# Side-chain replacements in an antibody Fv against YaaA

An isoleucine near the start of a helix, just past a loop rich in serine and glycine, marks this site on the S4 domain-containing protein YaaA from the Terrabacteria group. Every structure and binding effect described here is inferred by computation, and none has been observed.

Target sequence: MKITTPYITLQQLLKLEGIVSSGGIVKAFLLEEKVYVNQERETRRGRKLYPGDHVTYDEYDLWIEAEEQHES

Starting Fv: VH: QVQLVESGPGLVQPSQSLSITCTVSGFSLSRSEIHWVRQSPGKGLEWLGVIVVSRFAEYNAAFISRLSITKDNSKSQVFFKMNSLQPNDTAVYYCDRFNYRGNYFDYWGQGTLVTVSA VL: DVLMTQSPLSLPVSLGDQASISCRSSQTLVDEFDINLFEWYLQKPGQSPKLLIYKLSNRAYGVPDRFSGSGSGTDFTLKISRVEAEDLGVYYCFQTAEQPLTFGGGTKLEIK

A model of the two together, with the target as the first chain:
Amino acid sequence: MKITTPYITLQQLLKLEGIVSSGGIVKAFLLEEKVYVNQERETRRGRKLYPGDHVTYDEYDLWIEAEEQHES
Amino acid sequence: QVQLVESGPGLVQPSQSLSITCTVSGFSLSRSEIHWVRQSPGKGLEWLGVIVVSRFAEYNAAFISRLSITKDNSKSQVFFKMNSLQPNDTAVYYCDRFNYRGNYFDYWGQGTLVTVSA
Amino acid sequence: DVLMTQSPLSLPVSLGDQASISCRSSQTLVDEFDINLFEWYLQKPGQSPKLLIYKLSNRAYGVPDRFSGSGSGTDFTLKISRVEAEDLGVYYCFQTAEQPLTFGGGTKLEIK
């Protein structure tokens, strides 16, 4: 996943990927389901995800990447 | 064409269980979030619960002790089961597809009336 | 639970009139992107509810521009600039910001 901001939160990633759509449901989802950031279980919806971070859940395997710009 | 169709028993005796099947077509259930809503004269529209893409289900706290939502992606079916029905559970029950980009219910089933006899 | 309170419960109008329907929430409904997760549905007799307005002010596909949604904080309004016969029915507000997701009690738009 490519981002144009310095980071996105785990909640934002879940919603953008269509895994959980409503913010009201994300909290319960993270408490019940096994979402991993850099191979460690994460339950905080506000967890900041930076370029280089790795998120796994079920069949989702996502690397956070910065939008690259080429200097001339 | 996107369609959701609820199939239920019509009439339920008090204290019995309700089972409703939502059959979907025109889209992939495996990539979809399906919600359940009912409509009754006494309480209007009530959100009951949701099953998300991964089969995680979440329920309205008022119903959590007696409600179960599951699905079978290969059959394009979502299963709604509610235990211990009482007369005030008489309602039209809907299954709804949630549009995650727009954050709204973009398709509703026609609904199935469930009457709990006194 | 987020309480959604609609007023009036019944709104009698003449065709061609402007109509205004209120919904008040017990808390703000903005998400982390500062977007209002607030919607209007119309239910015509014998039909399922249908989406009218989403994210506060966006009209759903095929909804005429005589419908407009607005609001700020916890106060939300649906306006119909010139009521037509096809607009009659029950209007529901709805929020998706907090679990449980909750509807307003409905406002019946009917002919005087």

Numbering is sequential along each chain and follows no antibody scheme. Each candidate is made from, and compared with, the baseline: the best design up to that point.

## Heavy-chain E33F + light-chain F33N

This pair is predicted to be damaging. In the baseline, heavy-chain E33 hydrogen-bonds to target S21, including its backbone, and light-chain F33 lies against target Q12. Phenylalanine cannot make those bonds, but the candidate has no reliable modelled pose, so the cause is uncertain.

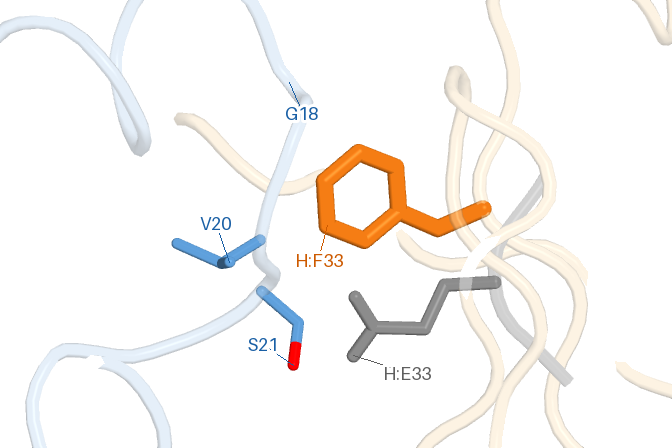
Heavy-chain E33F beside target G18, V20 and S21, with the old side chain gray, the new one orange and target residues blue. Throughout, dashed lines are the polar contacts of just the one model drawn; the discussion ignores those that don't recur across predictions.

## Heavy-chain N103D + light-chain Q99T

Computed binding goes up. Heavy-chain N103 only grazes target S21, whereas aspartate forms a salt bridge with target K15 and a hydrogen bond to S22. Light-chain T99 keeps the contact with target G24 and adds I25, which light-chain L101 now also meets. Charge pairing and closer packing may both contribute, and both replacements enter the baseline.

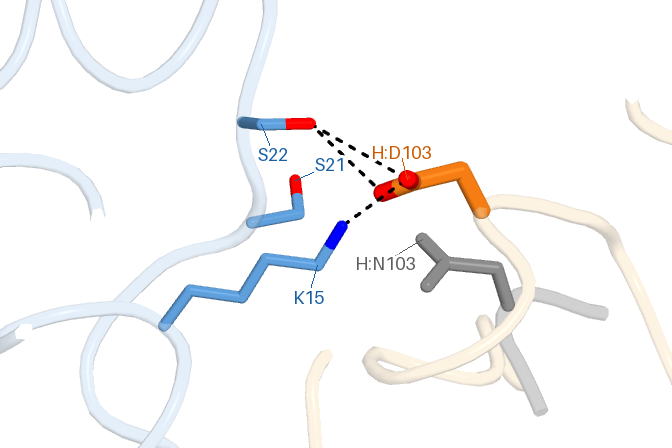
Heavy-chain N103D with target K15, S21 and S22.

## Heavy-chain F56Q + Y100F

The candidate is predicted to bind worse. Heavy-chain F56 covers target A28, F29, E32 and E33, of which glutamine reaches only E33. Heavy-chain F100 still lies along the target loop and bonds to target K15 through its backbone, but lacks tyrosine's hydrogen bond to the target G18 backbone. Either loss could matter.

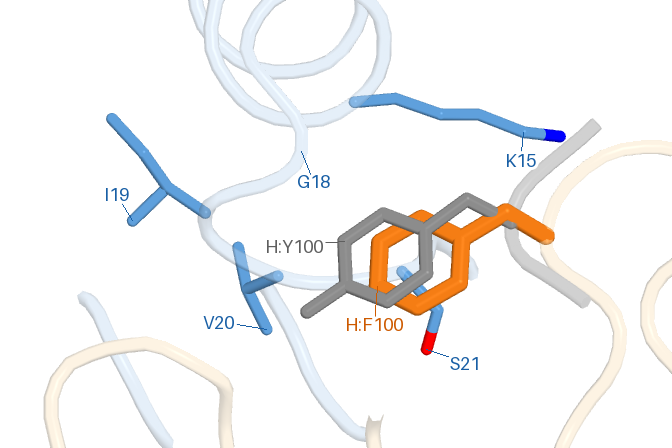
Heavy-chain Y100F with target K15 and G18 through S21.

## Heavy-chain F56W + light-chain E32D

These replacements are expected to enhance affinity greatly. Tryptophan keeps phenylalanine's contacts, extends to target I25 and hydrogen-bonds to target E32. A broad ring with an NH donor plausibly suits this partly nonpolar, partly acidic surface. Light-chain residue 32 exchanges a hydrogen bond to target T9 for a salt bridge with target R45, so the credit cannot be divided. Both are carried forward.

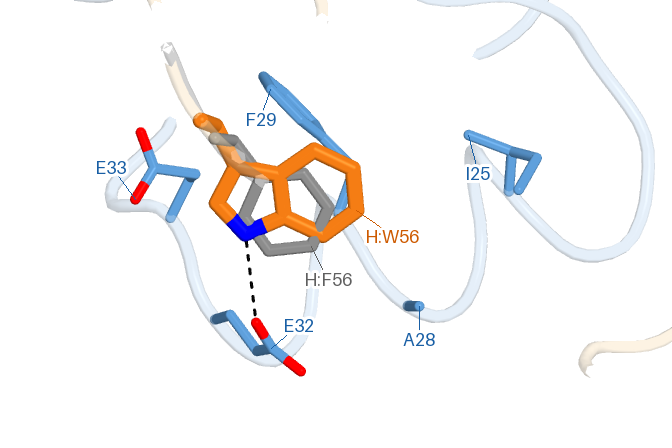
Heavy-chain F56W with target I25, A28, F29, E32 and E33.

## Heavy-chain V50P + A57G

Computed binding drops sharply. The original residues only brush target I25 and E32, respectively, and the candidate cannot be placed with confidence. Proline removes a backbone NH and glycine adds flexibility, so the pair may disturb the shape of CDR-H2.

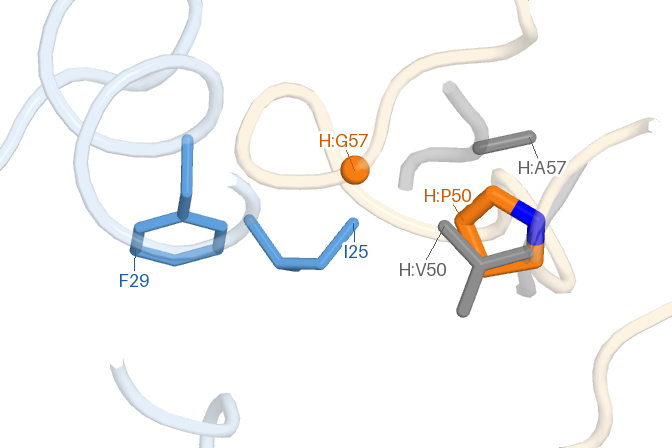
Heavy-chain V50P + A57G, laid onto the earlier design's pose, with target I25 and F29.

## Heavy-chain E58H + F98Y

The combination is predicted to be advantageous. Heavy-chain E58 puts a negative charge near target E32; histidine replaces that likely repulsion with a hydrogen bond and still rests on target A28. Heavy-chain Y98 contacts target S21 as phenylalanine does. The contacts point toward position 58, though neither change is isolated. Both join the baseline.

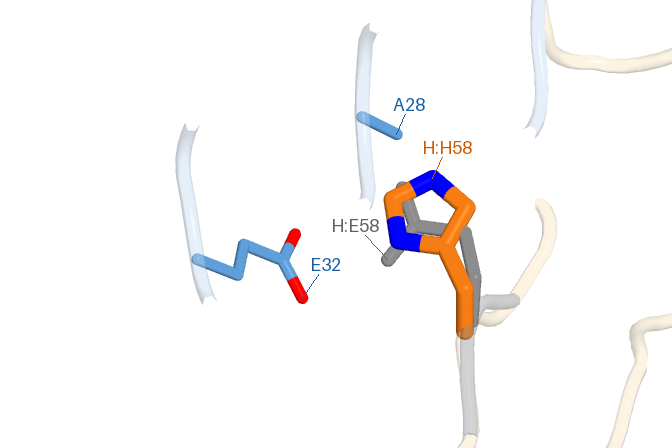
Heavy-chain E58H with target A28 and E32.

## Heavy-chain H58D + Y100G

This candidate is expected to reduce affinity. Aspartate brings an acid back beside target E32 and gives up histidine's hydrogen bond. Glycine removes the ring lying across target K15, G18, V20 and S21, leaving a backbone bond to K15. Repulsion and lost packing are both plausible causes.

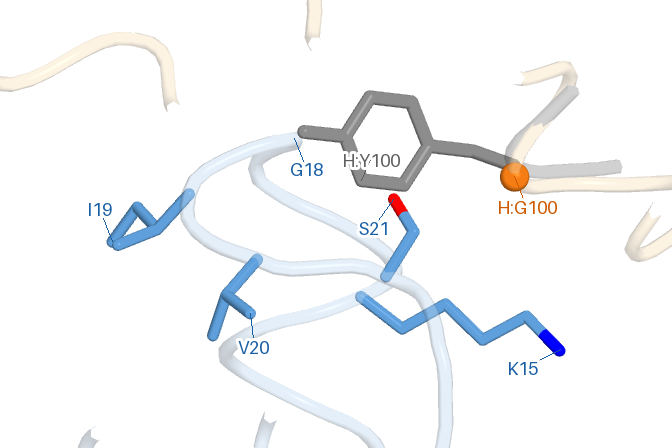
Heavy-chain Y100G with target K15 and G18 through S21.

## Heavy-chain S54G + light-chain T99I

The predicted effect is deleterious. Heavy-chain S54 hydrogen-bonds to target Y57, while glycine holds no lasting contact. Light-chain I99 meets target G24 and I25 just as threonine does, making the missing serine hydroxyl the more visible explanation.

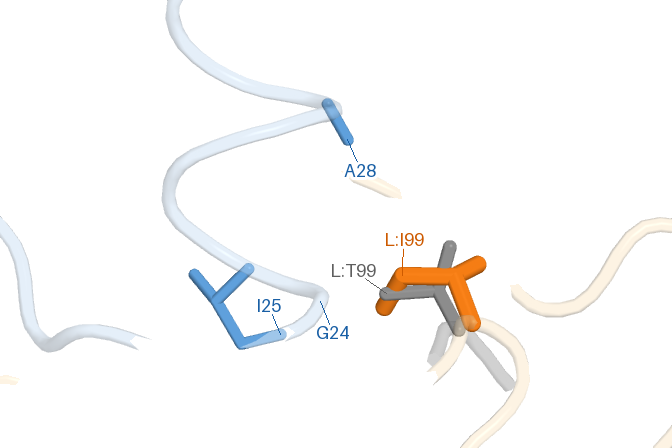
Light-chain T99I with target G24, I25 and A28.

## Light-chain F33S + L37H

These changes are predicted to be tolerated, with binding about level, and the baseline stays. Serine gives up most of phenylalanine's contact with target T9 and Q12. Histidine settles against target S22 and G23, where leucine hardly reaches, and light-chain D31 gains a hydrogen bond to target Q11. Gains and losses may cancel.

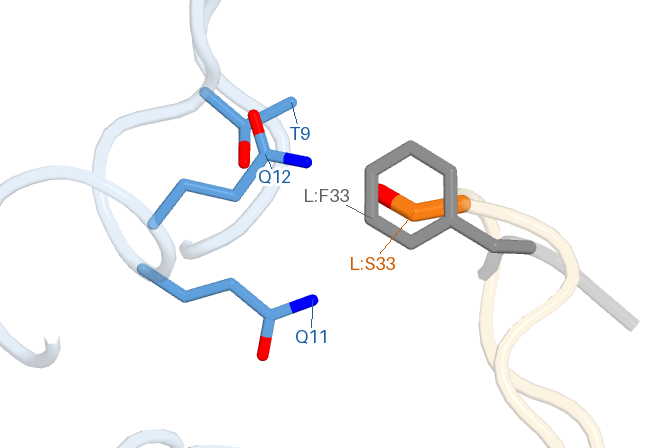
Light-chain F33S with target T9, Q11 and Q12.

## Heavy-chain W56S + Y100H

Much weaker binding is predicted. Of tryptophan's wide footprint, serine retains only target E33, to which it hydrogen-bonds. Histidine at heavy-chain 100 touches only target S21. One new polar bond apparently cannot repay the loss of two large aromatic surfaces.

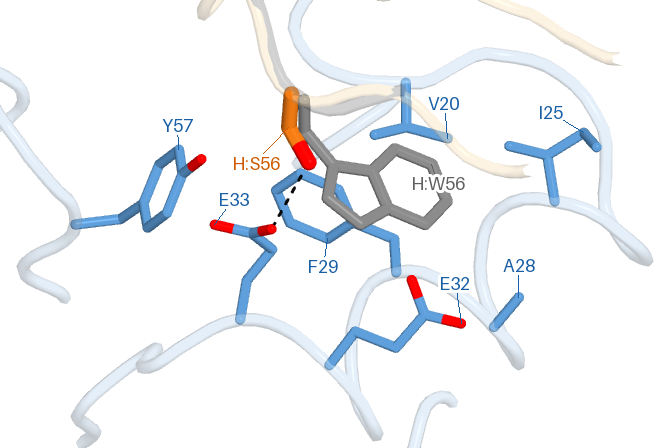
Heavy-chain W56S with target V20, I25, A28, F29, E32, E33 and Y57.

## Light-chain A97H + T99Y

Computed binding goes down. Light-chain residue 97 keeps its backbone bond to target G24. Tyrosine also bonds there through its backbone, but loses threonine's packing on target G24 and I25. The salt bridge from light-chain E98 to target K27 disappears too, suggesting that these bulkier residues shift CDR-L3.

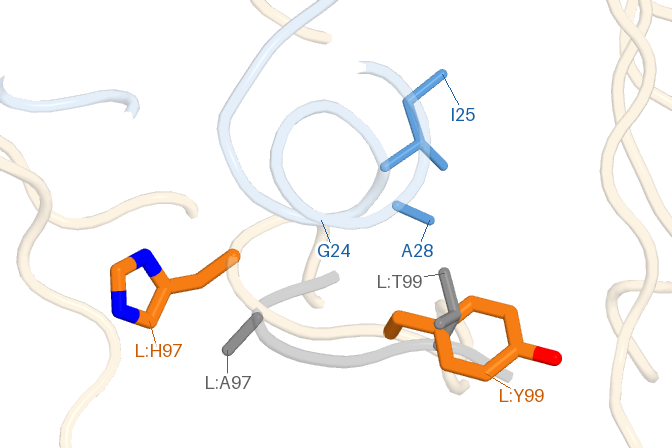
Light-chain A97H + T99Y with target G24, I25 and A28.

## Heavy-chain V50T + Y98H

The pair is predicted to bind worse. Threonine keeps valine's contact with target I25, and histidine adds target S22 to S21. Elsewhere, heavy-chain H58 and Y100 lose their hydrogen bonds to target E32 and G18. The local contacts do not explain the result, although a hydroxyl may be a poor neighbor for isoleucine.

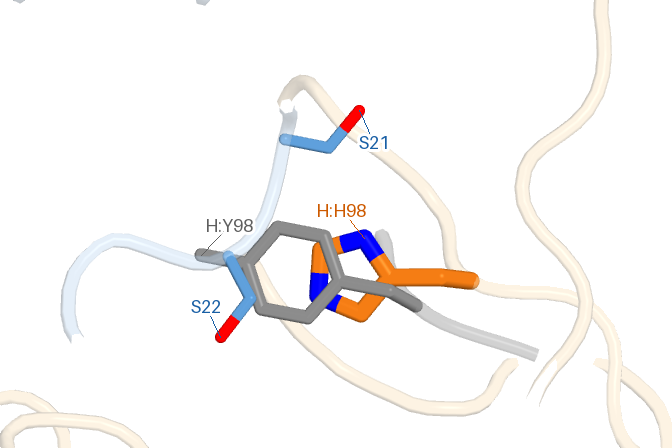
Heavy-chain Y98H with target S21 and S22.

## Heavy-chain Y98H + light-chain F33N

Affinity is expected to fall. Histidine gains a hydrogen bond to target S21, while asparagine only skims target T9 and Q12, where phenylalanine packs. Heavy-chain Y100 again loses its bond to target G18, but it also does so in the neutral light-chain F33S + L37H candidate, so that loss alone is an insufficient explanation.

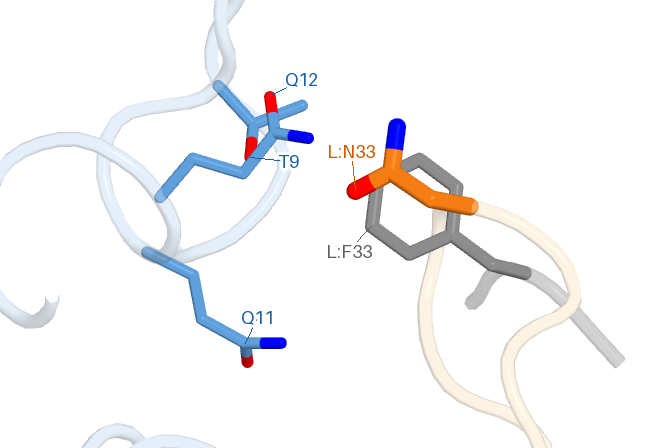
Light-chain F33N with target T9, Q11 and Q12.

## Heavy-chain D103Y + light-chain E98L

These replacements are predicted to be damaging. Tyrosine contacts target K15 and S22 and hydrogen-bonds to the lysine, but cannot reproduce aspartate's salt bridge. Leucine forfeits the salt bridge to target K27 and scarcely reaches G24. Removing both charge pairs probably accounts for the decline.

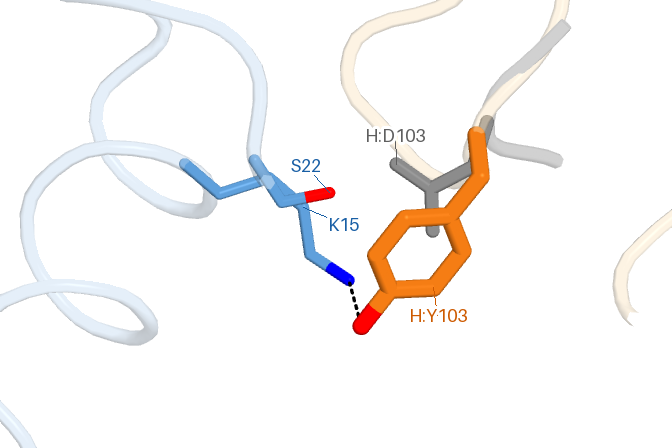
Heavy-chain D103Y with target K15 and S22.

## Heavy-chain E33W + Y98I

The candidate is predicted to bind far worse. Tryptophan spreads over target G18 through S21 but makes neither of glutamate's hydrogen bonds to S21. Isoleucine loses tyrosine's steady contact with that same serine. Broader coverage seems a poor substitute for satisfying the loop's polar groups.

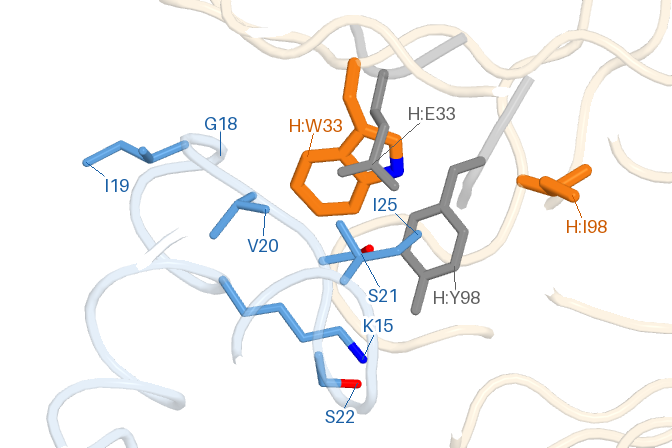
Heavy-chain E33W + Y98I with target K15, G18 through S22, and I25.

## Heavy-chain W56F + Y98Q

A large fall in affinity is expected. Phenylalanine loses tryptophan's contacts with target I25 and A28 and its hydrogen bond to target E32. Glutamine trades ring packing on target S21 for a hydrogen bond, and heavy-chain D103 loses its bond to target S22. The result fits a preference for tryptophan, without separating the two changes.

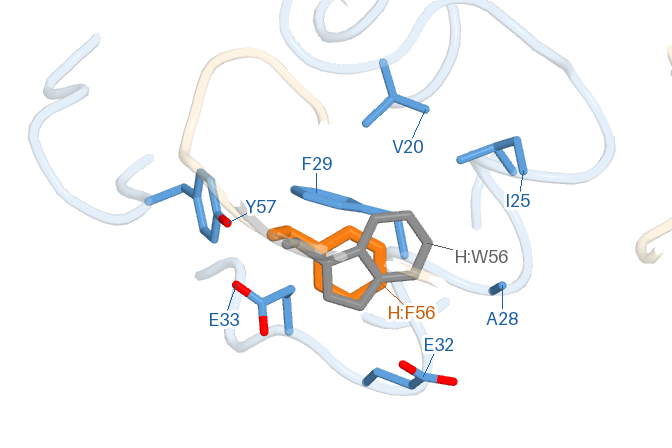
Heavy-chain W56F with target V20, I25, A28, F29, E32, E33 and Y57.

## Heavy-chain Y100D + light-chain T96L

Computed binding declines. Aspartate gives up tyrosine's packing along the target loop and its bond to target G18, making only a backbone bond to target K15, with no salt bridge. Light-chain residue 96 keeps its backbone bond to target G24, so the lost ring is the likelier cause.

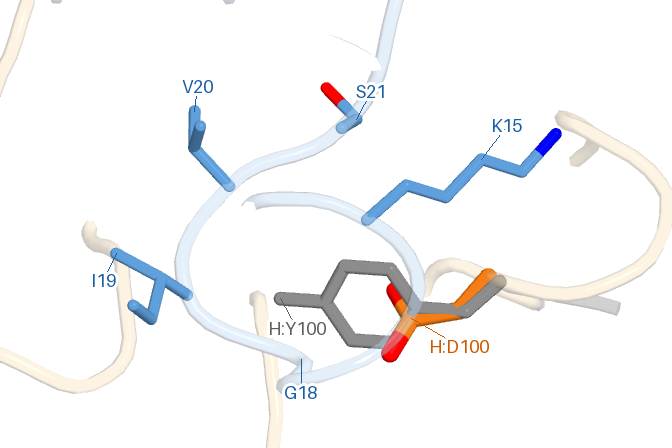
Heavy-chain Y100D with target K15 and G18 through S21.

## What the predictions favor at this site

The best design carries heavy-chain F56W + E58H + F98Y + N103D and light-chain E32D + Q99T. It is predicted to bind far better than the starting Fv, with a confidently modelled interface.

Final Fv: VH: QVQLVESGPGLVQPSQSLSITCTVSGFSLSRSEIHWVRQSPGKGLEWLGVIVVSRWAHYNAAFISRLSITKDNSKSQVFFKMNSLQPNDTAVYYCDRYNYRGDYFDYWGQGTLVTVSA VL: DVLMTQSPLSLPVSLGDQASISCRSSQTLVDDFDINLFEWYLQKPGQSPKLLIYKLSNRAYGVPDRFSGSGSGTDFTLKISRVEAEDLGVYYCFQTAETPLTFGGGTKLEIK

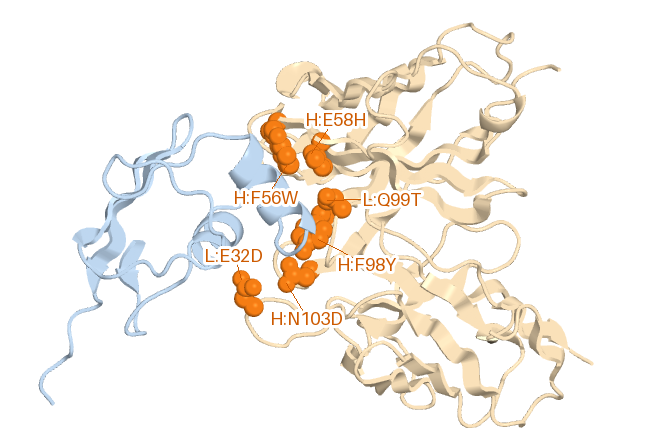
The final complex, with the target pale blue, the binder pale orange and side chains that differ from the start as orange spheres.

Because every candidate changes two residues, individual preferences remain inferences. On the target helix, the predictions favor tryptophan at heavy-chain 56, covering target I25, A28 and F29 while bonding to E32, and histidine at heavy-chain 58 as a second partner for that acid. Heavy-chain H35, W47 and V50 and light-chain T99 and L101 also surround target I25. Nearby, heavy-chain S54 supplies a small polar partner for target Y57.

Along the target loop, they favor glutamate at heavy-chain 33 to hydrogen-bond to target S21, with tyrosines at heavy-chain 98 and 100 for packing. Acids at heavy-chain 103, light-chain 98 and light-chain 32 pair with target K15, K27 and R45, respectively, and the backbone of light-chain 96 and 97 holds target G24. Light-chain 33 and 37 appear to allow some joint variation.

The predictions argue against an acid at heavy-chain 58, smaller residues at heavy-chain 56 or 100, an aromatic ring at heavy-chain 33, and removal of the charge pairs. They also disfavor added bulk at light-chain 97 and 99, and the combination of proline at heavy-chain 50 with glycine at 57.